# Side-chain changes in a minibinder against a MaoC family dehydratase

The target is a MaoC family dehydratase from Xanthobacteraceae.

Target sequence: MTQGRNREAHLPDIYWEDLVEGDVKTSAPTIVTREEILEFAREYDPQPMHLDDAAGKASMLGGLAASGWHTCAIMMRLLFDSFLCRAAGLGSPGIEATRWREPVFPNDEVHLRRTVTDSRTSKSRPDMGLVTFKLELVKAKGGVACEQTCVVLFARRNPGARLA

Starting binder sequence: SKSPKEVLADVLDEVIDDIEEKIENGEEVTEEDLREYAEKFVAALEVAKDNPKEMKDLKSDLKFEIRIMETGVGLPAESAQTLIDLVEEMLQ

The predicted pose of the binder on its target:
Amino acid sequence: MTQGRNREAHLPDIYWEDLVEGDVKTSAPTIVTREEILEFAREYDPQPMHLDDAAGKASMLGGLAASGWHTCAIMMRLLFDSFLCRAAGLGSPGIEATRWREPVFPNDEVHLRRTVTDSRTSKSRPDMGLVTFKLELVKAKGGVACEQTCVVLFARRNPGARLA
Amino acid sequence: SKSPKEVLADVLDEVIDDIEEKIENGEEVTEEDLREYAEKFVAALEVAKDNPKEMKDLKSDLKFEIRIMETGVGLPAESAQTLIDLVEEMLQ
Repeated sequence: MTQGRNREAHLPDIYWEDLVEGDVKTSAPTIVTREEILEFAREYDPQPMHLDDAAGKASMLGGLAASGWHTCAIMMRLLFDSFLCRAAGLGSPGIEATRWREPVFPNDEVHLRRTVTDSRTSKSRPDMGLVTFKLELVKAKGGVACEQTCVVLFARRNPGARLA
Repeated sequence: SKSPKEVLADVLDEVIDDIEEKIENGEEVTEEDLREYAEKFVAALEVAKDNPKEMKDLKSDLKFEIRIMETGVGLPAESAQTLIDLVEEMLQ
């Protein structure tokens, strides 16, 4: 069972050339359960507003809510499942910005919206290209919980090709 | 006329070609060479001086390109860092 999936995972479908400025894609949704929120917070961010209903309600968040870092982890999981698992990714030089705009409460349904805002080849390494993404964790009931701007590196399908 | 992005791309091509030629010929890329390259990069970035967001994005792109010159054209990592530092210093 796992061996067939390994063979497919080693043959990416998406290369730098397939990622065009202006492209917008969305992931399948996921539900952020109360249990997941508590588990992440206990392990990584045990501030009271992420662990306790009364503390959450008293906080600026207005209720028990996922850690901001948990929302980043959800974004990464959705990015991988919807896209990076099939892409010739080479890593990232970093995230330019993260902004937590709205809380994620227990049982919120979220999905990832991914926008290509810039795409270019590397002058120093012509075998790869750089894509700038705007990543948004979008809540089904409306609003954006978390937004990131980041650059991701991809292999080129045709590394010898010149661009106009 | 050329956009700031196109101006920077042209300067990157010029600098990369010069570095590559020196490395292939067994020549050192000197501190004076690095200072000259930095001056060209700063001049290119200043084309975008009236658009702070574009300036920031182009500077970030430039630093990335310089950092990977070691694997791209063989520029020693210390020279790449010196070049980045010079650009930052000249932009103050």

Every structure and outcome here is computed, with designs compared by a score of their predicted interface and never by measurement.

## Step 1

Q: Binder Ile68, on helix 3, rests against Ser124 and Arg125 in a target loop. What does Ile68→Leu do?

A: The variant is superior to the starting design by the score, and Leu68 is carried forward. Leucine keeps the contact with Arg125 but not with Ser124. Nearby, binder Asp61 gains a backbone hydrogen bond to target Arg120, and binder Phe64 shifts from target Leu153 to Val151. The new shape may let helix 3 settle more comfortably.

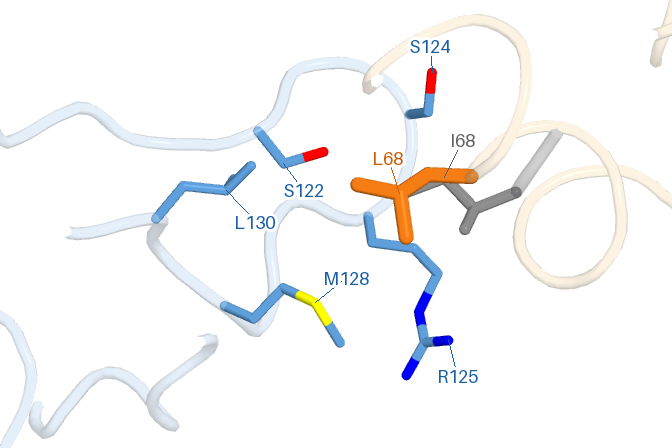
Ile68→Leu, with the old side chain in gray, the new one in orange, and target Ser122, Ser124, Arg125, Met128 and Leu130 in blue. Throughout, dashed lines are the polar contacts of just the one model drawn; the text goes by what most predictions agree on, which may be fewer bonds.

## Step 2

Q: Binder Met69, on helix 3, only grazes target Ser124. How does Met69→Tyr fare?

A: By the score it is far inferior to the best design so far, so Met69 stays. The binder can no longer be placed reliably on the target. Perhaps a rigid ring cannot fit where flexible methionine does.

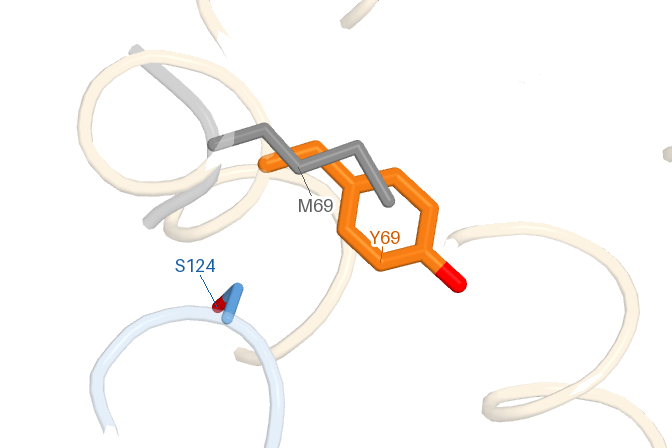
Met69→Tyr beside target Ser124.

## Step 3

Q: Binder Asp61, on helix 3, lies against target Arg120, forming a salt bridge and a backbone hydrogen bond, but is also near the like charge of target Asp118. What follows from Asp61→Ser?

A: The result is far inferior, and Asp61 is kept. No dependable binding position emerges. Losing the attraction to Arg120 probably costs more than is gained by removing the repulsion from Asp118.

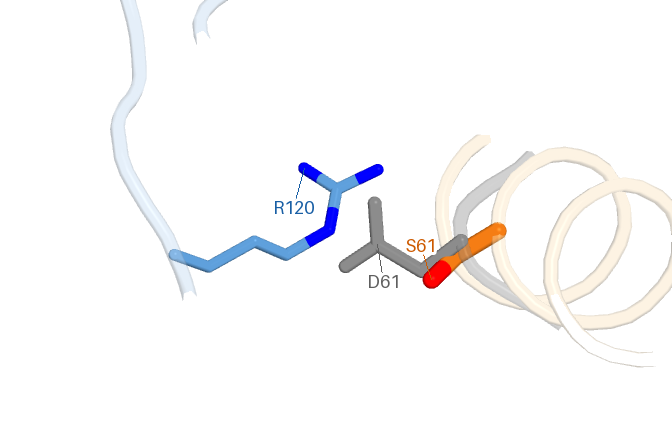
Asp61→Ser beside target Arg120.

## Step 4

Q: On helix 1, binder Ile16 leans on target Lys123 and Ser124. How does Ile16→Val compare?

A: Valine is inferior by the score, so Ile16 remains. One carbon smaller, it only brushes those two residues, which suggests that reach matters here. Binder Asp61 also loses its backbone hydrogen bond to target Arg120, and binder Phe64 slips back from target Val151 to Leu153.

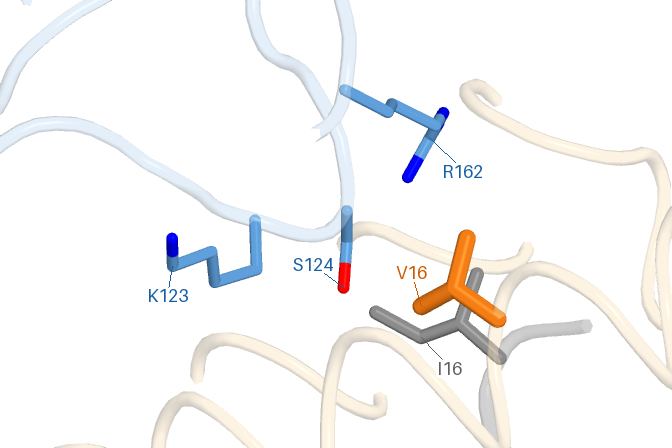
Ile16→Val with target Lys123, Ser124 and Arg162.

## Step 5

Q: Binder Glu65, on helix 3, forms a salt bridge with target Arg120 and hydrogen bonds to target Ser122, Ser124 and the backbone of Lys123 and Ser124. What happens with Glu65→Tyr?

A: The score marks it far inferior, and Glu65 stays. The modelled complex is too uncertain to read contacts from. A bulky neutral ring presumably cannot replace a compact carboxylate that accepts several hydrogen bonds at once.

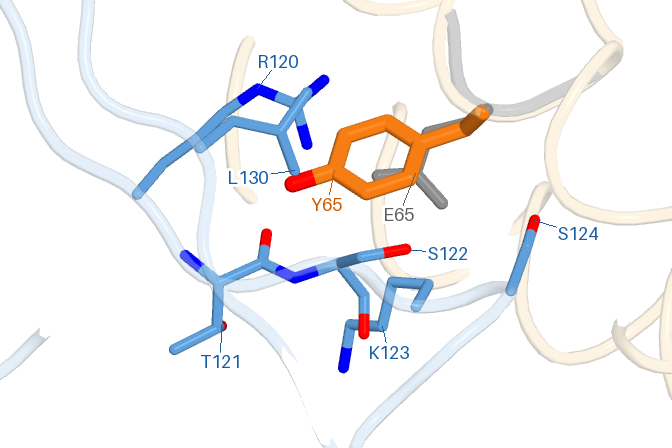
Glu65→Tyr, laid onto the earlier design's pose, with target Arg120 through Ser124 and Leu130.

## Step 6

Q: Binder Glu46, on helix 2, has no lasting contact with the target. What is the effect of Glu46→Met?

A: The two designs are about level by the score, and Glu46 is retained. Methionine makes no lasting contact either, so this position probably lies outside the interface.

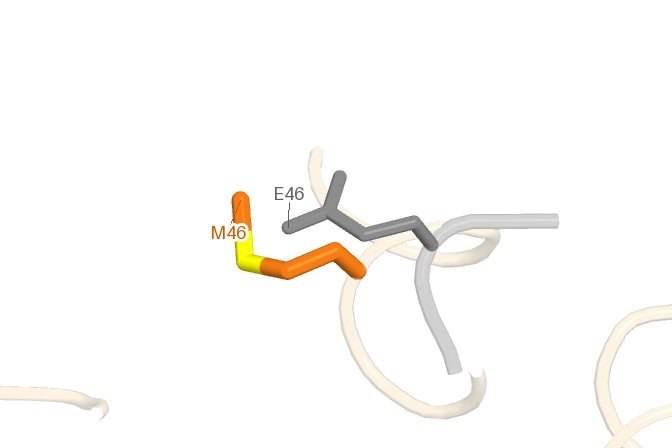
Glu46→Met, with no target residue close enough to draw.

## Step 7

Q: Binder Glu65 pairs with target Arg120 and hydrogen-bonds to the adjoining loop. Where does Glu65→Lys leave the design?

A: It ends up far inferior to the best design so far, and the change is dropped. The prediction finds no trustworthy placement. Lysine would put a positive charge near target Arg120 and Lys123 and cannot accept the loop's hydrogen bonds, and both effects may contribute.

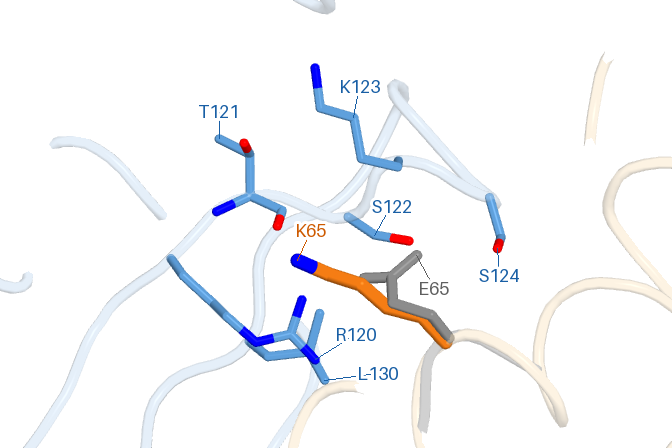
Glu65→Lys, overlaid on the earlier design's pose, with target Arg120 through Ser124 and Leu130.

## Step 8

Q: Glu65→Gln puts an amide of similar size where the binder's carboxylate meets target Arg120, Ser122, Lys123 and Ser124. How does it do?

A: Glutamine is also far inferior by the score, so Glu65 is kept. The binder's position is again unresolved. Because glutamine preserves length and can still form hydrogen bonds, the charged carboxylate itself seems to be what this site needs.

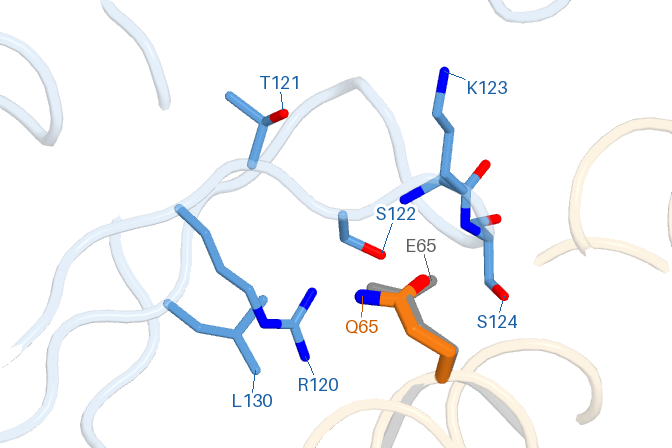
Glu65→Gln, placed on the earlier design's pose, with target Arg120 through Ser124 and Leu130.

## Step 9

Q: Binder Leu68 sits against target Arg125. What comes of Leu68→Lys?

A: This variant is far inferior, and Leu68 stays. With no reliable complex to inspect, a plausible reason is that lysine trades a nonpolar contact for a positive charge beside a positive arginine.

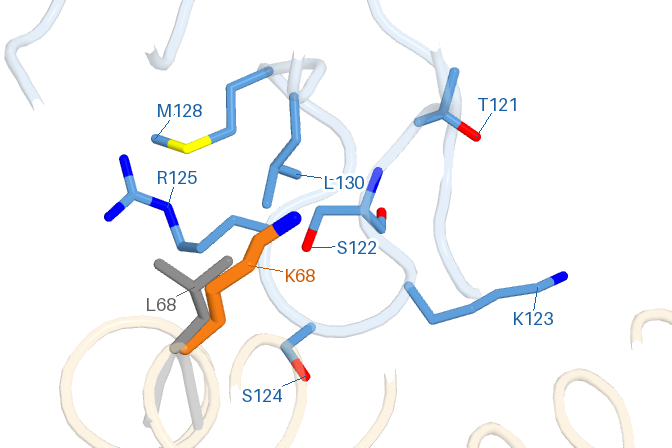
Leu68→Lys, laid onto the earlier design's pose, with target Thr121 through Arg125, Met128 and Leu130.

## Step 10

Q: Binder Thr71, on helix 3, hydrogen-bonds to target Arg125. How does Thr71→Trp turn out?

A: By the score, tryptophan is far inferior, leaving Thr71 in place. The binder has no clear predicted seat on the target. The change removes a small hydroxyl-bearing side chain, and the large indole may also crowd Arg125.

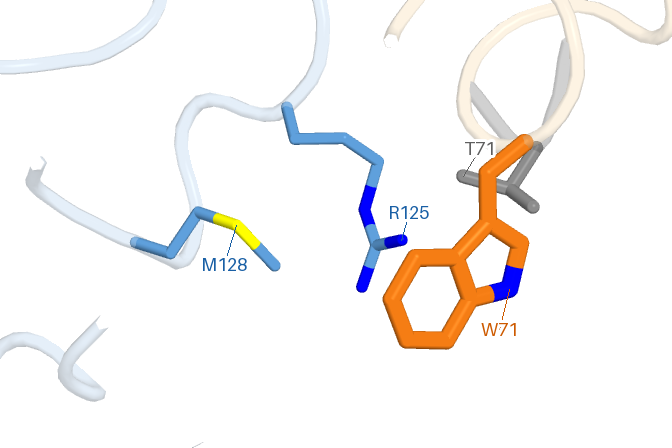
Thr71→Trp, overlaid on the earlier design's pose, with target Arg125 and Met128.

## Step 11

Q: Leu68→Asp puts a negative charge where the binder's leucine touches target Arg125. What is the result?

A: Aspartate proves far inferior to the best design so far, and Leu68 is retained. The complex is not predicted with confidence. Since charges of both signs do badly, position 68 probably needs nonpolar surface, which can lie along the hydrocarbon part of an arginine.

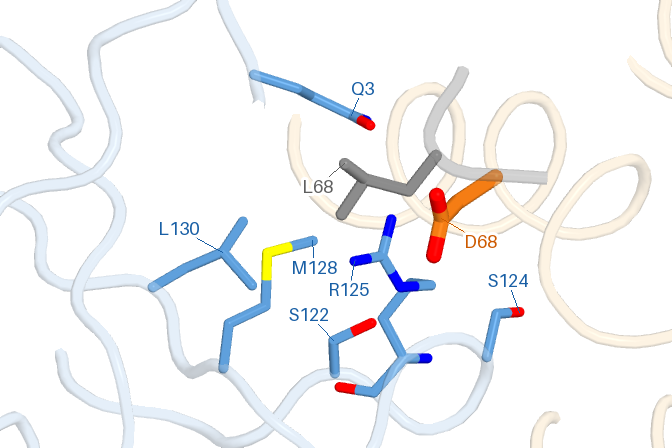
Leu68→Asp among target residues including Ser124, Arg125, Met128 and Leu130.

## Step 12

Q: Binder Asp13, on helix 1, touches target Lys123 and forms a salt bridge with it. What does Asp13→Trp bring?

A: It gives a far inferior design by the score, so Asp13 remains. No convincing arrangement of the two proteins is found. The lost charge pair is a likely cause, although the added bulk could matter too.

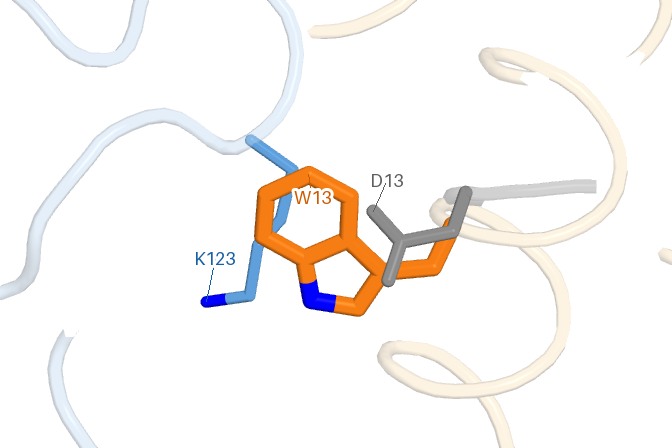
Asp13→Trp beside target Lys123.

## Step 13

Q: Binder Glu20, on helix 1, makes no consistent target contact. How does Glu20→Phe compare?

A: The score is essentially unchanged, and Glu20 stays. Phenylalanine finds no steady partner either. A salt bridge appears between binder Asp17 and target Arg162, but brings no evident net benefit.

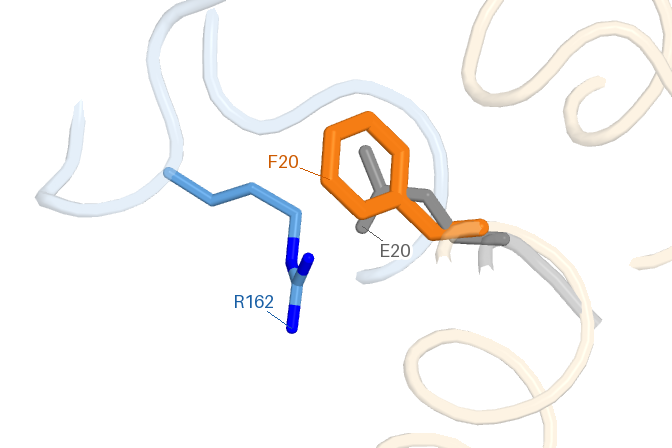
Glu20→Phe near target Arg162.

## Step 14

Q: Leu68→Val shortens the binder side chain that rests on target Arg125. How does it fare?

A: Valine is roughly even with leucine by the score, and Leu68 is kept. Val68 still touches Arg125. Binder Phe64 exchanges target Val151 for Met128 and Leu153, while binder Asp61 loses its backbone hydrogen bond to target Arg120 and moves away from target Asp118. This fits a preference for nonpolar residues at position 68, but the contacts do not explain why valine matches leucine when isoleucine does not.

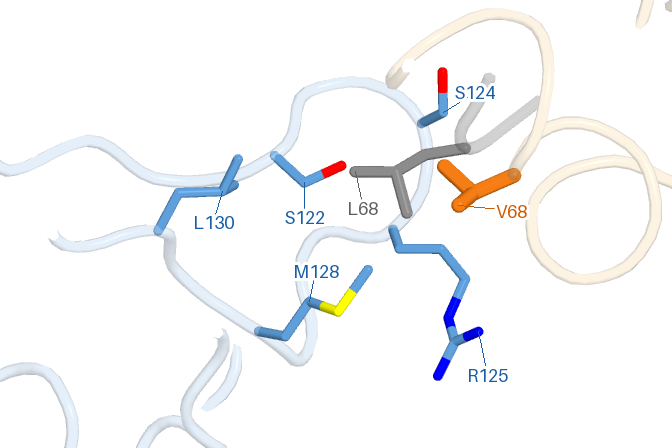
Leu68→Val with target Ser122, Ser124, Arg125, Met128 and Leu130.

## Step 15

Q: Binder Phe64, on helix 3, covers a hydrophobic target patch made of Pro93, in a loop, and Leu130 and Val151, in strands. What happens with Phe64→Ile?

A: The variant is far superior by the score, and Ile64 is carried forward with Leu68. Isoleucine touches the same three residues. Binder Asp61 and Glu65 no longer press against target Arg120, and Asp61 loses its backbone hydrogen bond to it while keeping the salt bridge. The contacts alone do not account for the gain, though a compact aliphatic side chain may fit the patch better than a flat ring.

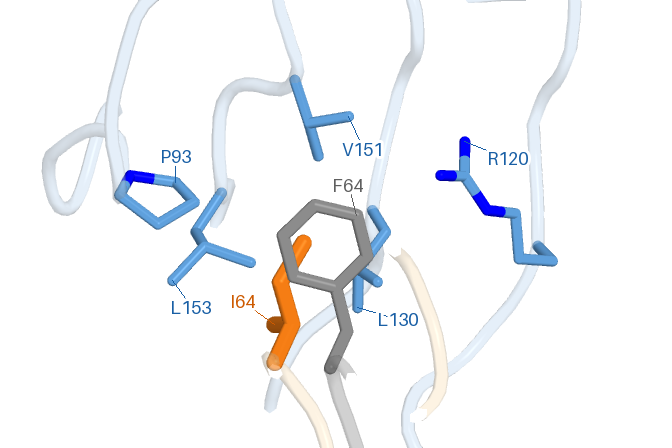
Phe64→Ile with target Pro93, Arg120, Leu130, Val151 and Leu153.

## Step 16

Q: Binder Glu65 now nestles against target Ser122 and Lys123, still hydrogen-bonding to Ser122, Ser124 and the loop backbone. What does Glu65→Met do here?

A: Methionine is far inferior to the best design so far, so Glu65 stays. The binder cannot be positioned with any certainty, probably because a largely nonpolar side chain leaves the loop's hydrogen-bond donors without a partner.

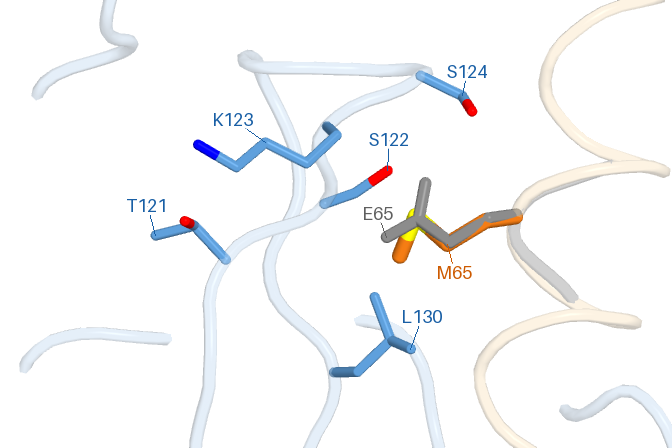
Glu65→Met, placed on the earlier design's pose, with target Thr121 through Ser124 and Leu130.

## What this target wants from a binder

The best design overall carries Ile68→Leu and Phe64→Ile. It is far superior to the start by the score, and its interface is predicted with confidence.

Final binder sequence: SKSPKEVLADVLDEVIDDIEEKIENGEEVTEEDLREYAEKFVAALEVAKDNPKEMKDLKSDLKIEIRLMETGVGLPAESAQTLIDLVEEMLQ

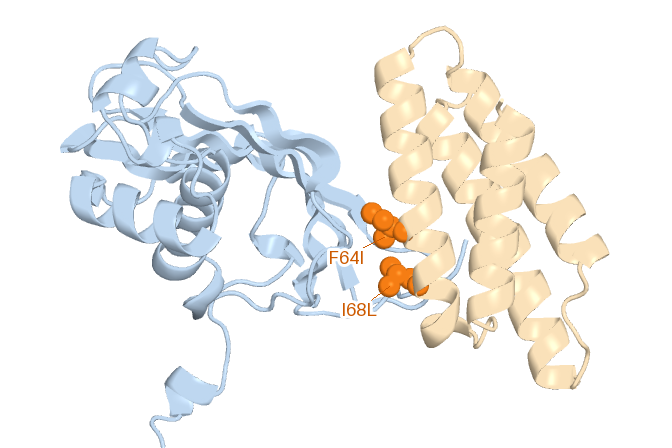
The final complex, with the target in pale blue, the binder in pale orange, and the changed side chains, Ile64 and Leu68, as orange spheres.

The predictions favor a binder that holds the target loop from Ser122 to Arg125 with helices 1 and 3, using well-placed acidic residues. Binder Glu65 hydrogen-bonds into that loop, Asp13 pairs with target Lys123, and Asp61 pairs with target Arg120 on the adjoining strand.

Around these polar contacts, they favor aliphatic side chains of suitable size. Isoleucine is preferred to phenylalanine at binder position 64, over target Pro93, Leu130 and Val151, and to valine at position 16, against the loop. Target Arg125 is best met by leucine or valine at binder position 68, with Thr71 supplying a hydrogen bond.

The predictions disfavor replacing binder Glu65, even with glutamine, removing either interface aspartate, putting a charge at position 68, or adding large aromatic rings at 69 and 71. The changes tried at binder positions 46 and 20 make little difference, although Glu20 does pair with target Arg162 in the final model.